Side-chain edits to a minibinder against dihydrofolate reductase

The target is dihydrofolate reductase, with the sequence MITFVWAEDENGLIGSKGNLPWHLPADMQFFKKVTLTGDVVMGRKTLESIPNPPLKNRKNIVLTSKHDLDFKEGVICHSKKEIMEEVKHSKKPLHVIGGVSLFKLFIDDVDMLYRTVIHDSFEGETYMPEIDYSEFELIEEEEGTVDVKNKYPHTFQIFKRK

The starting binder, a minibinder of 76 residues, has the sequence MELTDEELAERLPDLIESYGEFLEIFDIPPPETEEELREAARKLSRYSAPAIKERGLSDEAALRLLREAQEKRRRQ

Predicted structure:
């Protein structure tokens, strides 16, 4: 099973200058809860954005064209084929956590979408690739709690491919 | 230019309130030395880099925020 796990603003923005444009701890907790169920795969820039790599208790798979990446705490792959070989005997989900090139690489294979929508607009240049949501069914939706540490209205959504 | 404690609290209250959760989410051990606290400050700054850059906070101001957040967490 292949999943996407991400957060976007109301315009589909997912990043600005290599970082999230928002600080939203509840989204990070949701991300941790979902990704703890399986393995994670990410691009090199996404790995570099993680404050304390690796993501503990999850197999960390990094897709890169570079052969000089030193990441001993995880698995380095150079193609989609290598990623699929790495997880071919796994019964766990493979969570695609970004960036844009990773989402594009798996858009035709993804079974489940774990989307956080932040109901605000931010400045940035990095956007989620277009998803044909007519191919997916919304199976769960939860409104997040707004408080002093989670100041943006947000909704957690789970979609399943029809 | 140094910011007062009041100005820091006004600019980054969400970071202060979320410090403990940040450590737990990313499995960062609570810092025990000054060097560990500085490293945690760098990691937290990357987690909220746009907010920190926009507000013009220095590394020393971020470190002071983390000390305050760590003190608040210890009192529990």
């Amino acid at each position: 099973m292949i999943t996407f796990v991400w957060a976007e603003d109301e315009n589909g923005l997912i990043g600005s200058k290599g970082n999230l444009p928002w600080h939203l701890p509840a989204d990070m907790q949701f991300f941790k809860k979902v990704t703890l169920t399986g393995d994670v795969v990410m691009g090199r820039k996404t790995l570099e954005s993680i404050p304390n790599p690796p993501l503990k208790n999850r197999k960390n798979i990094v897709l890169t064209s570079k052969h000089d990446l030193d990441f001993k705490e995880g698995v380095i792959c150079h193609s989609k084929k290598e990623i699929m070989e790495e997880v071919k005997h796994s019964k766990k989900p493979l969570h695609v956590i970004g960036g844009v090139s990773l989402f594009k690489l798996f858009i035709d294979d993804v079974d489940m979408l774990y989307r956080t929508v932040i109901h605000d607009s931010f400045e940035g240049e990095t956007y989620m690739p277009e998803i044909d949501y007519s191919e997916f069914e919304l199976i769960e939706e939860e409104e997040g709690t707004v408080d002093v540490k989670n100041k943006y209205p947000h909704t957690f959504q789970i979609f399943k491919r029809k | 230019m140094e910011l007062t404690d009041e100005e820091l609290a006004e600019r980054l209250p969400d970071l202060i309130e979320s410090y403990g959760e940040f450590l737990e989410i990313f499995d960062i051990p609570p810092p025990e030395t000054e060097e560990e606290l500085r490293e945690a400050a760098r990691k937290l700054s990357r987690y909220s880099a746009p907010a920190i850059k926009e507000r013009g906070l220095s590394d020393e101001a971020a470190l002071r925020l983390l000390r305050e957040a760590q003190e608040k967490r210890r009192r529990q």

The site combines a target loop running through N19, H23 and L24, the helix that follows it with M28, Q29 and K32, and loops bearing P51, N52, K56 and K149. The binder meets it with its second and third helices and the loop between them. At the start, binder I25, F26 and Y47 gather around target M28, binder S18 hydrogen-bonds to target H23, and binder E21 and D27 form salt bridges with target K149 and K32, respectively. All structures and outcomes described here are computed, with each design judged at its predicted interface, and none is measured. Each mutant is made from, and compared with, the highest-ranking design so far, called the template.

The first mutant, I25L, ranks lower than the starting design. In the second helix, binder I25 rests against target M28 and Q29 and makes a backbone hydrogen bond to K32. With leucine, the binder cannot be placed reliably on the target. The two side chains are equal in size but branch at different carbons, which suggests that shape matters here as well as hydrophobicity.

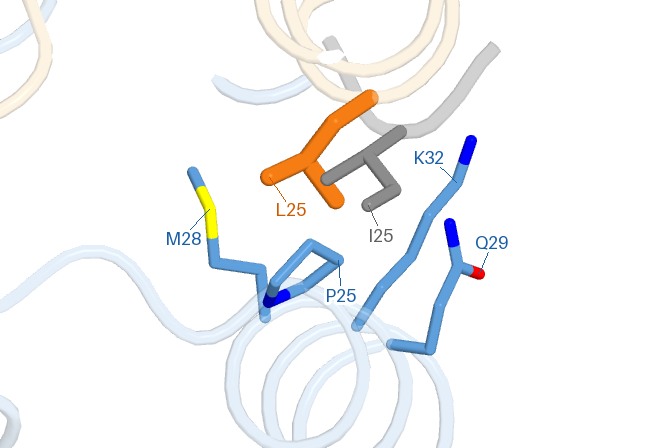
I25L beside target P25, M28, Q29 and K32, with the old side chain in gray, the new one in orange and target residues in blue. Only one of the repeated predictions is pictured each time, with dashes for its possible hydrogen bonds; the description keeps to bonds found in a majority of the models.

S48T ranks far higher and becomes the template. Serine and threonine at this third-helix position both only graze target H23, so the change in contacts lies elsewhere. Binder D14 now meets target V148, binder E17 forms a salt bridge with target K149, and binder F22 reaches target M28. Meanwhile, binder I25 and D27 lose their polar links to target K32, and binder I28 draws away from target N52. The added methyl group may adjust how the binder's helices sit together, and thus how they meet the target.

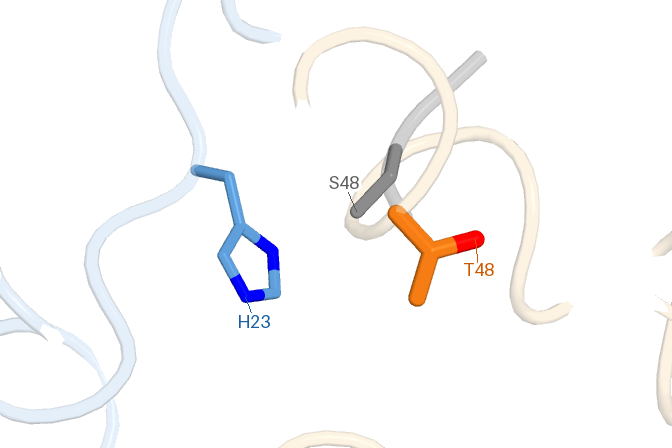
S48T shown with target H23.

With D27Q, the design ranks far lower. Either residue in this binder loop makes a backbone hydrogen bond to target N52 and lies against K56, and the only contact lost is the backbone hydrogen bond from binder E24 to target K32. Glutamine removes a negative charge close to the target lysines K32 and K56, a plausible cost even though the template has no salt bridge at this position.

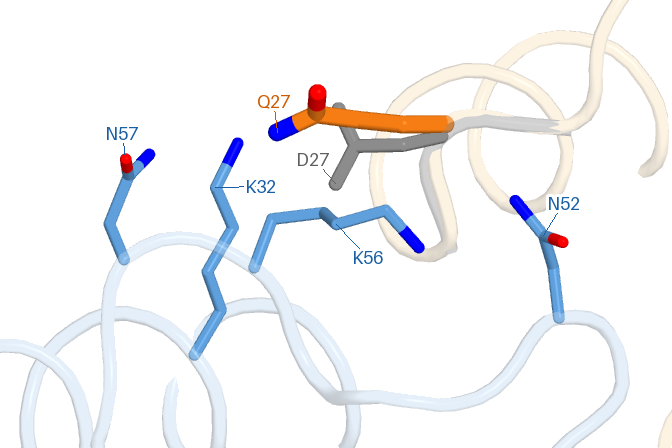
D27Q among target K32, N52, K56 and N57.

E21D leaves the ranking about level, and the template is unchanged. The shorter acid in the second helix keeps the salt bridge to target K149 but gives up the hydrogen bond to Q29, while binder I25 and D27 recover their links to target K32. Either the bond to Q29 contributes little or these gains offset it.

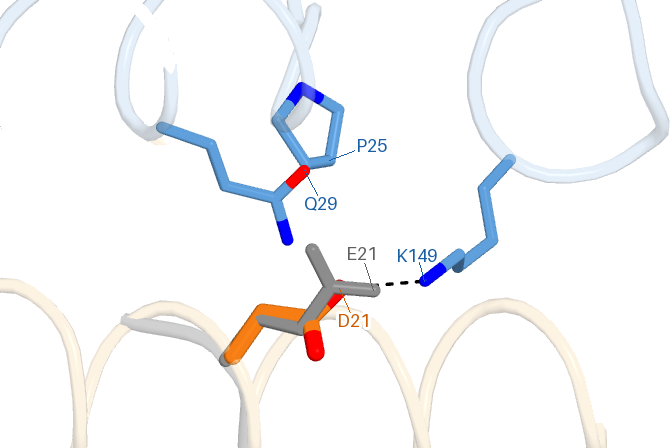
E21D with target P25, Q29 and K149.

The S18T mutant ranks lower. Binder S18, in the second helix, hydrogen-bonds to target H23, whereas threonine leans against target P25 and makes no such bond. Binder E21 also loses its bond to target Q29, and renewed contacts with target K32 and N52 do not compensate. The extra methyl group probably keeps the hydroxyl from taking the position it has in serine.

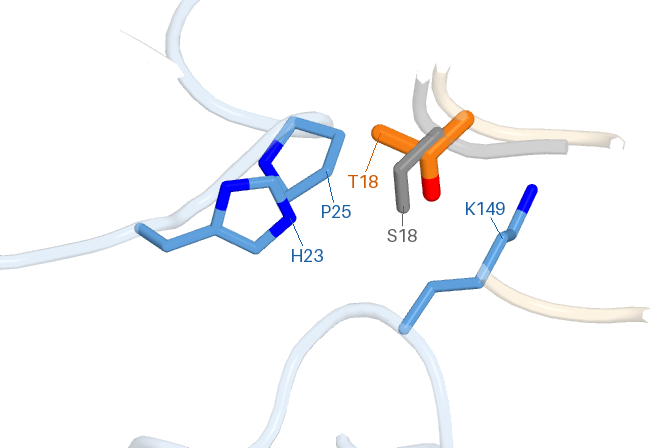
S18T near target H23, P25 and K149.

Combining F22E and E54K gives a mutant that ranks far lower. In the template, the ring of binder F22 covers target H23, P25 and M28, and binder E54, in the third helix, pairs with target K151. The mutant yields no dependable model of the complex. One edit puts a charge on a largely nonpolar patch and the other sets a lysine opposite a lysine, so either or both could be responsible.

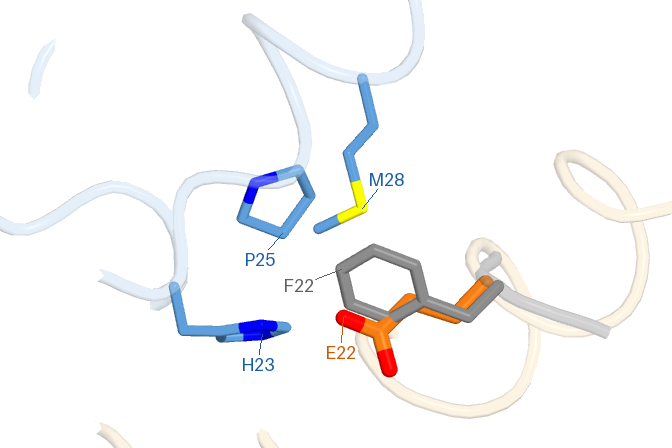
F22E, one of the paired edits, with target H23, P25 and M28.

K43R ranks about the same as the template and is not retained. Both lysine and arginine at this third-helix position lie against target P51. The contact probably uses the aliphatic stretch that the two share, with little regard for the form of the charged tip.

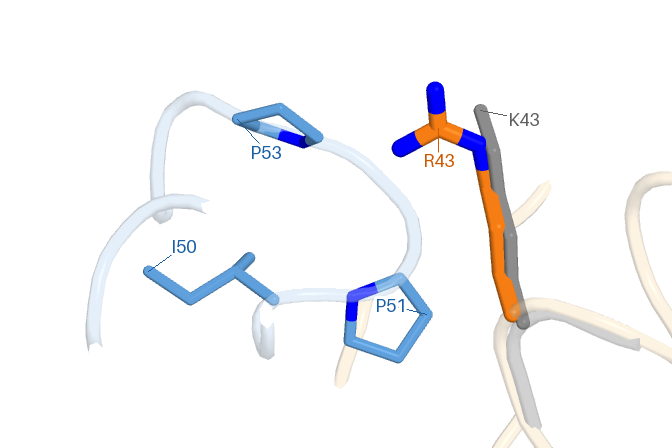
K43R alongside target I50, P51 and P53.

The edit F22Y ranks higher and joins S48T in the template. Tyrosine preserves the ring's contacts with target H23, P25 and M28 and adds a hydrogen bond to H23. Binder I25 and D27 also regain their links to target K32. Tyrosine seems suited to this patch because it offers a broad face to the proline and methionine and a polar group to the histidine.

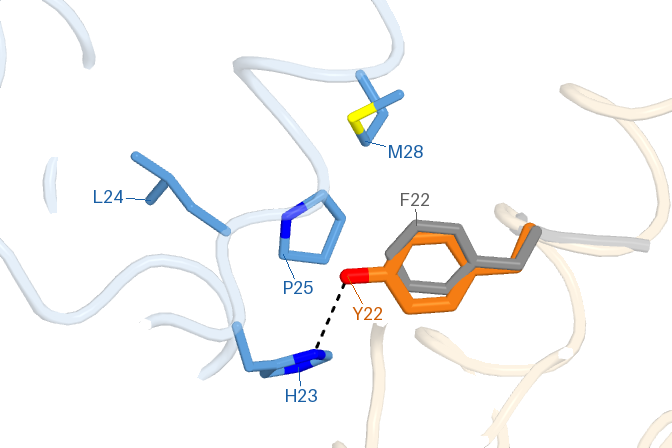
F22Y against target H23, L24, P25 and M28.

Reversing a charge with E21R makes the design rank lower. The salt bridge from binder E21 to target K149 disappears, and arginine merely brushes target P25 and Q29. Since aspartate is tolerated here, negative charge appears to matter more than side-chain length.

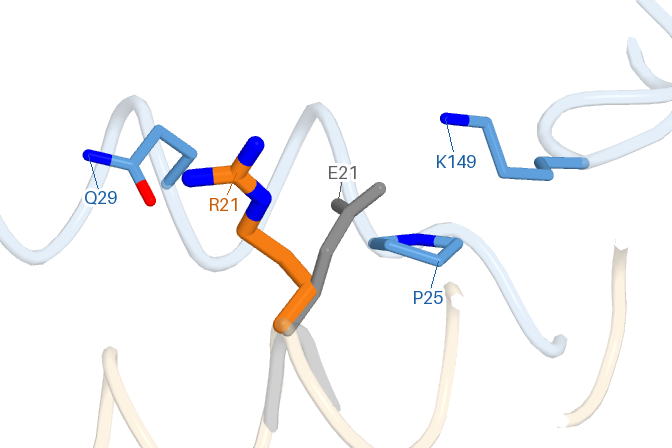
E21R with target P25, Q29 and K149.

I28V makes no appreciable difference to the ranking, so the template keeps isoleucine. Both residues in this binder loop make only glancing contact with target P51 and N52. Neighboring binder F26 loses its backbone hydrogen bond to target N52, with no evident penalty. A slightly smaller branched hydrophobe appears sufficient.

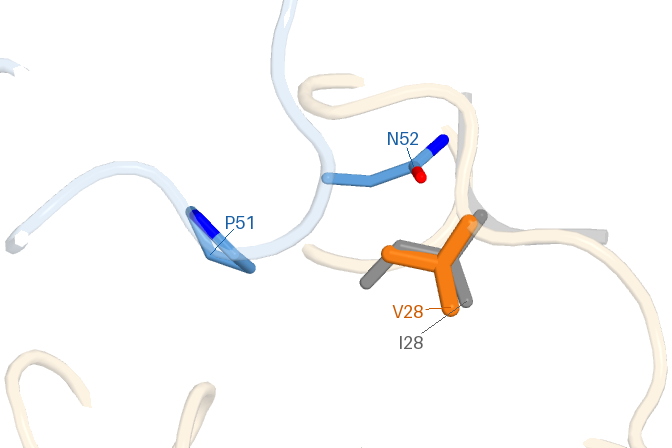
I28V next to target P51 and N52.

D14Q ranks far lower. Binder D14, in the second helix, touches target V148, and glutamine keeps that contact while also reaching K149, so the contacts alone do not explain the result. One possibility is that aspartate's charge complements the nearby target lysines even without a direct salt bridge.

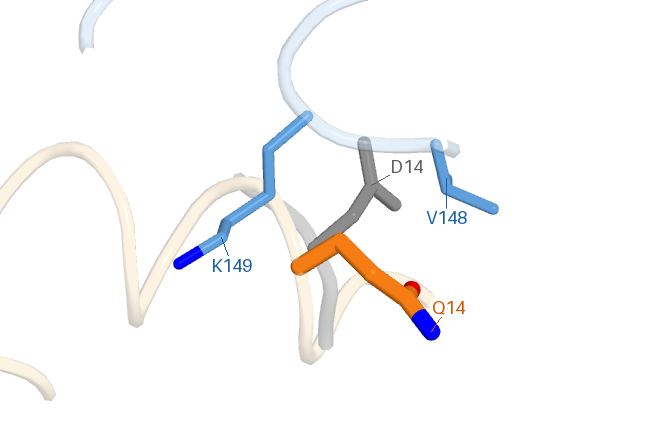
D14Q beside target V148 and K149.

The I28R mutant also ranks far lower. Isoleucine only skims target P51 and N52, yet with arginine the predicted placement of the binder becomes uncertain. Given that valine is tolerated, a compact nonpolar residue may be needed to support the binder loop. A positive charge near target K56 could also be unfavorable.

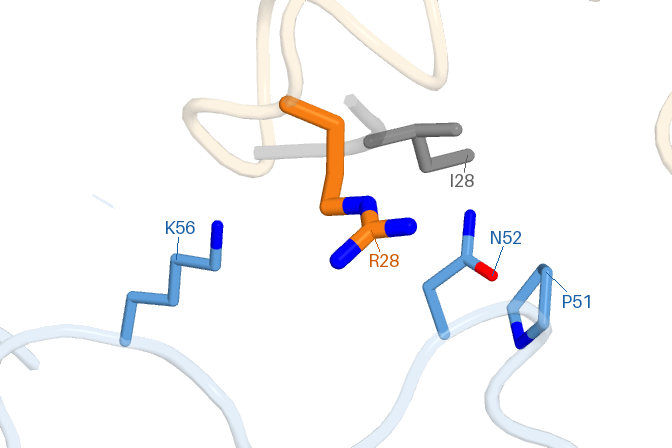
I28R with target P51, N52 and K56.

Y22E ranks far below the template. Like tyrosine, glutamate hydrogen-bonds to target H23 and touches M28, but the ring's packing against H23 and P25 is gone. Binder S18, I25 and F26 also lose contacts with target H23, K32 and M28, respectively, although binder I28 gains one with target N52. Phenylalanine serves at position 22 without the hydrogen bond and glutamate fares poorly with it, which points to the aromatic ring as the main requirement.

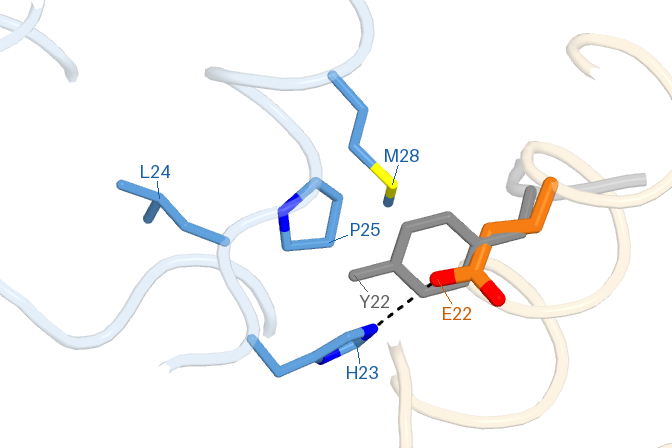
Y22E against target H23, L24, P25 and M28.

Together, M1Q and L12F rank higher, and both are carried into the template. Neither binder position, each outside the helices, makes lasting contact with the target before or after the edits, so the interface contacts offer no explanation. An effect on the binder's own packing is possible, but neither edit is tested alone.

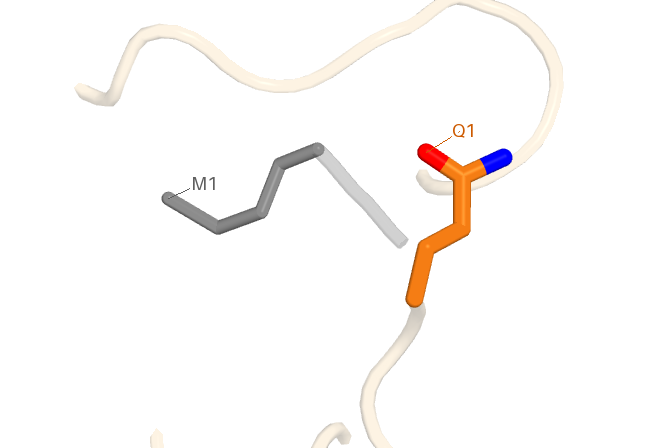
M1Q, with the old binder laid onto the new pose and no target residue near enough to be drawn.

The pair K43M and P50S ranks far lower. Methionine keeps the contact that binder K43 makes with target P51. Binder P50, in the third helix, sits against target P21 and W22, while serine keeps only W22 of these and adds a hydrogen bond to the backbone of H23. Elsewhere, binder R46 gains a backbone hydrogen bond with target L20 and binder I28 meets target N52, but binder F26 leaves target M28. The new polar bonds may be a poor exchange for the lost nonpolar packing, though the effects of the two edits cannot be separated.

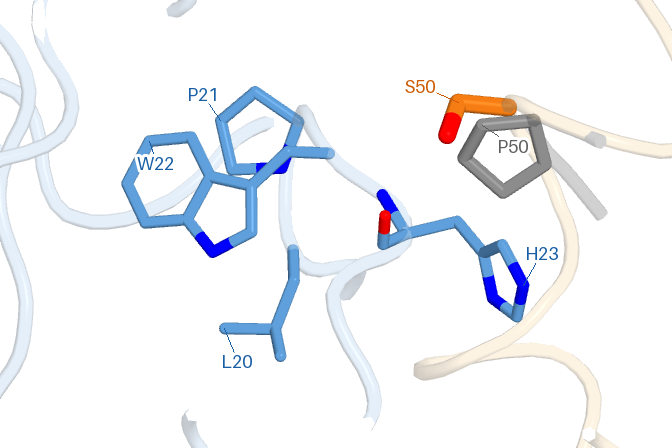
P50S, one of the paired edits, with target L20, P21, W22 and H23.

I28Q with Y47V ranks far lower, and the template stays as it is. Binder I28 is at the edge of the interface, whereas binder Y47, in the third helix, nestles among target L20, M28 and P51, makes a backbone hydrogen bond to H23 and bonds to the backbone of S49. No trustworthy arrangement of the complex emerges for the mutant. Valine lacks both the reach and the hydroxyl of tyrosine, but position 28 is sensitive too, as I28R shows, so the loss cannot be assigned to Y47V alone.

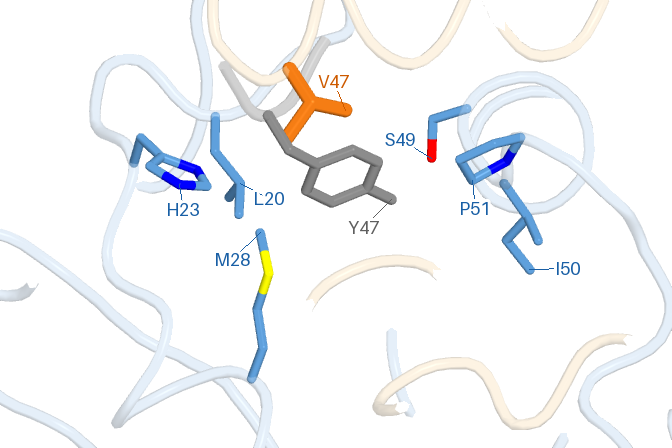
Y47V, one of the paired edits, amid target L20, H23, M28, S49, I50 and P51.

The best design overall carries M1Q, L12F, F22Y and S48T. It ranks far higher than the starting binder, and its interface is predicted with confidence. Its sequence is QELTDEELAERFPDLIESYGEYLEIFDIPPPETEEELREAARKLSRYTAPAIKERGLSDEAALRLLREAQEKRRRQ

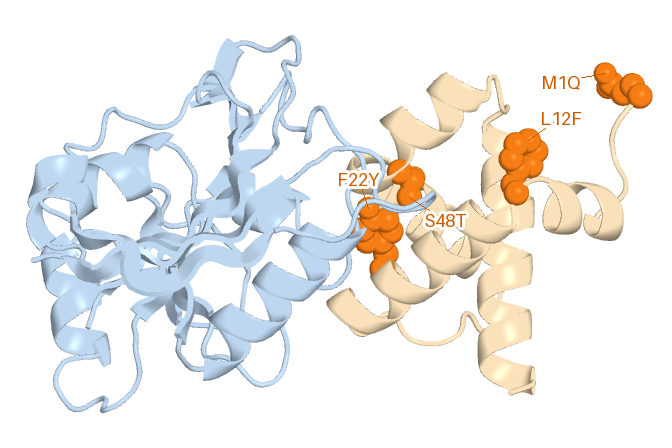
The whole final complex, with the target in pale blue, the binder in pale orange and the side chains that differ from the start as orange spheres.

Against this target, the predictions favor a nonpolar center built around target P25, M28 and P51. Binder position 22 needs an aromatic ring, preferably tyrosine, and position 25 favors isoleucine over leucine. Binder F26, Y47 and P50 extend this surface, although none is tested by a single edit. Target H23 is best met by hydrogen bonds from binder S18 and Y22. Around the center, the predictions favor acids facing the lysine-rich rim: aspartate at binder positions 14 and 27, and either acid at 21, with E17 and E54 supplying further salt bridges in the model.

Positions with little direct contact also count, with threonine favored at 48, isoleucine or valine at 28, and Q1 with F12 as a pair. Position 43 accepts lysine or arginine. The predictions argue against neutralizing or reversing the tested rim acids, trading the ring at 22 for an acid, adding a branch at 18 and placing arginine at 28.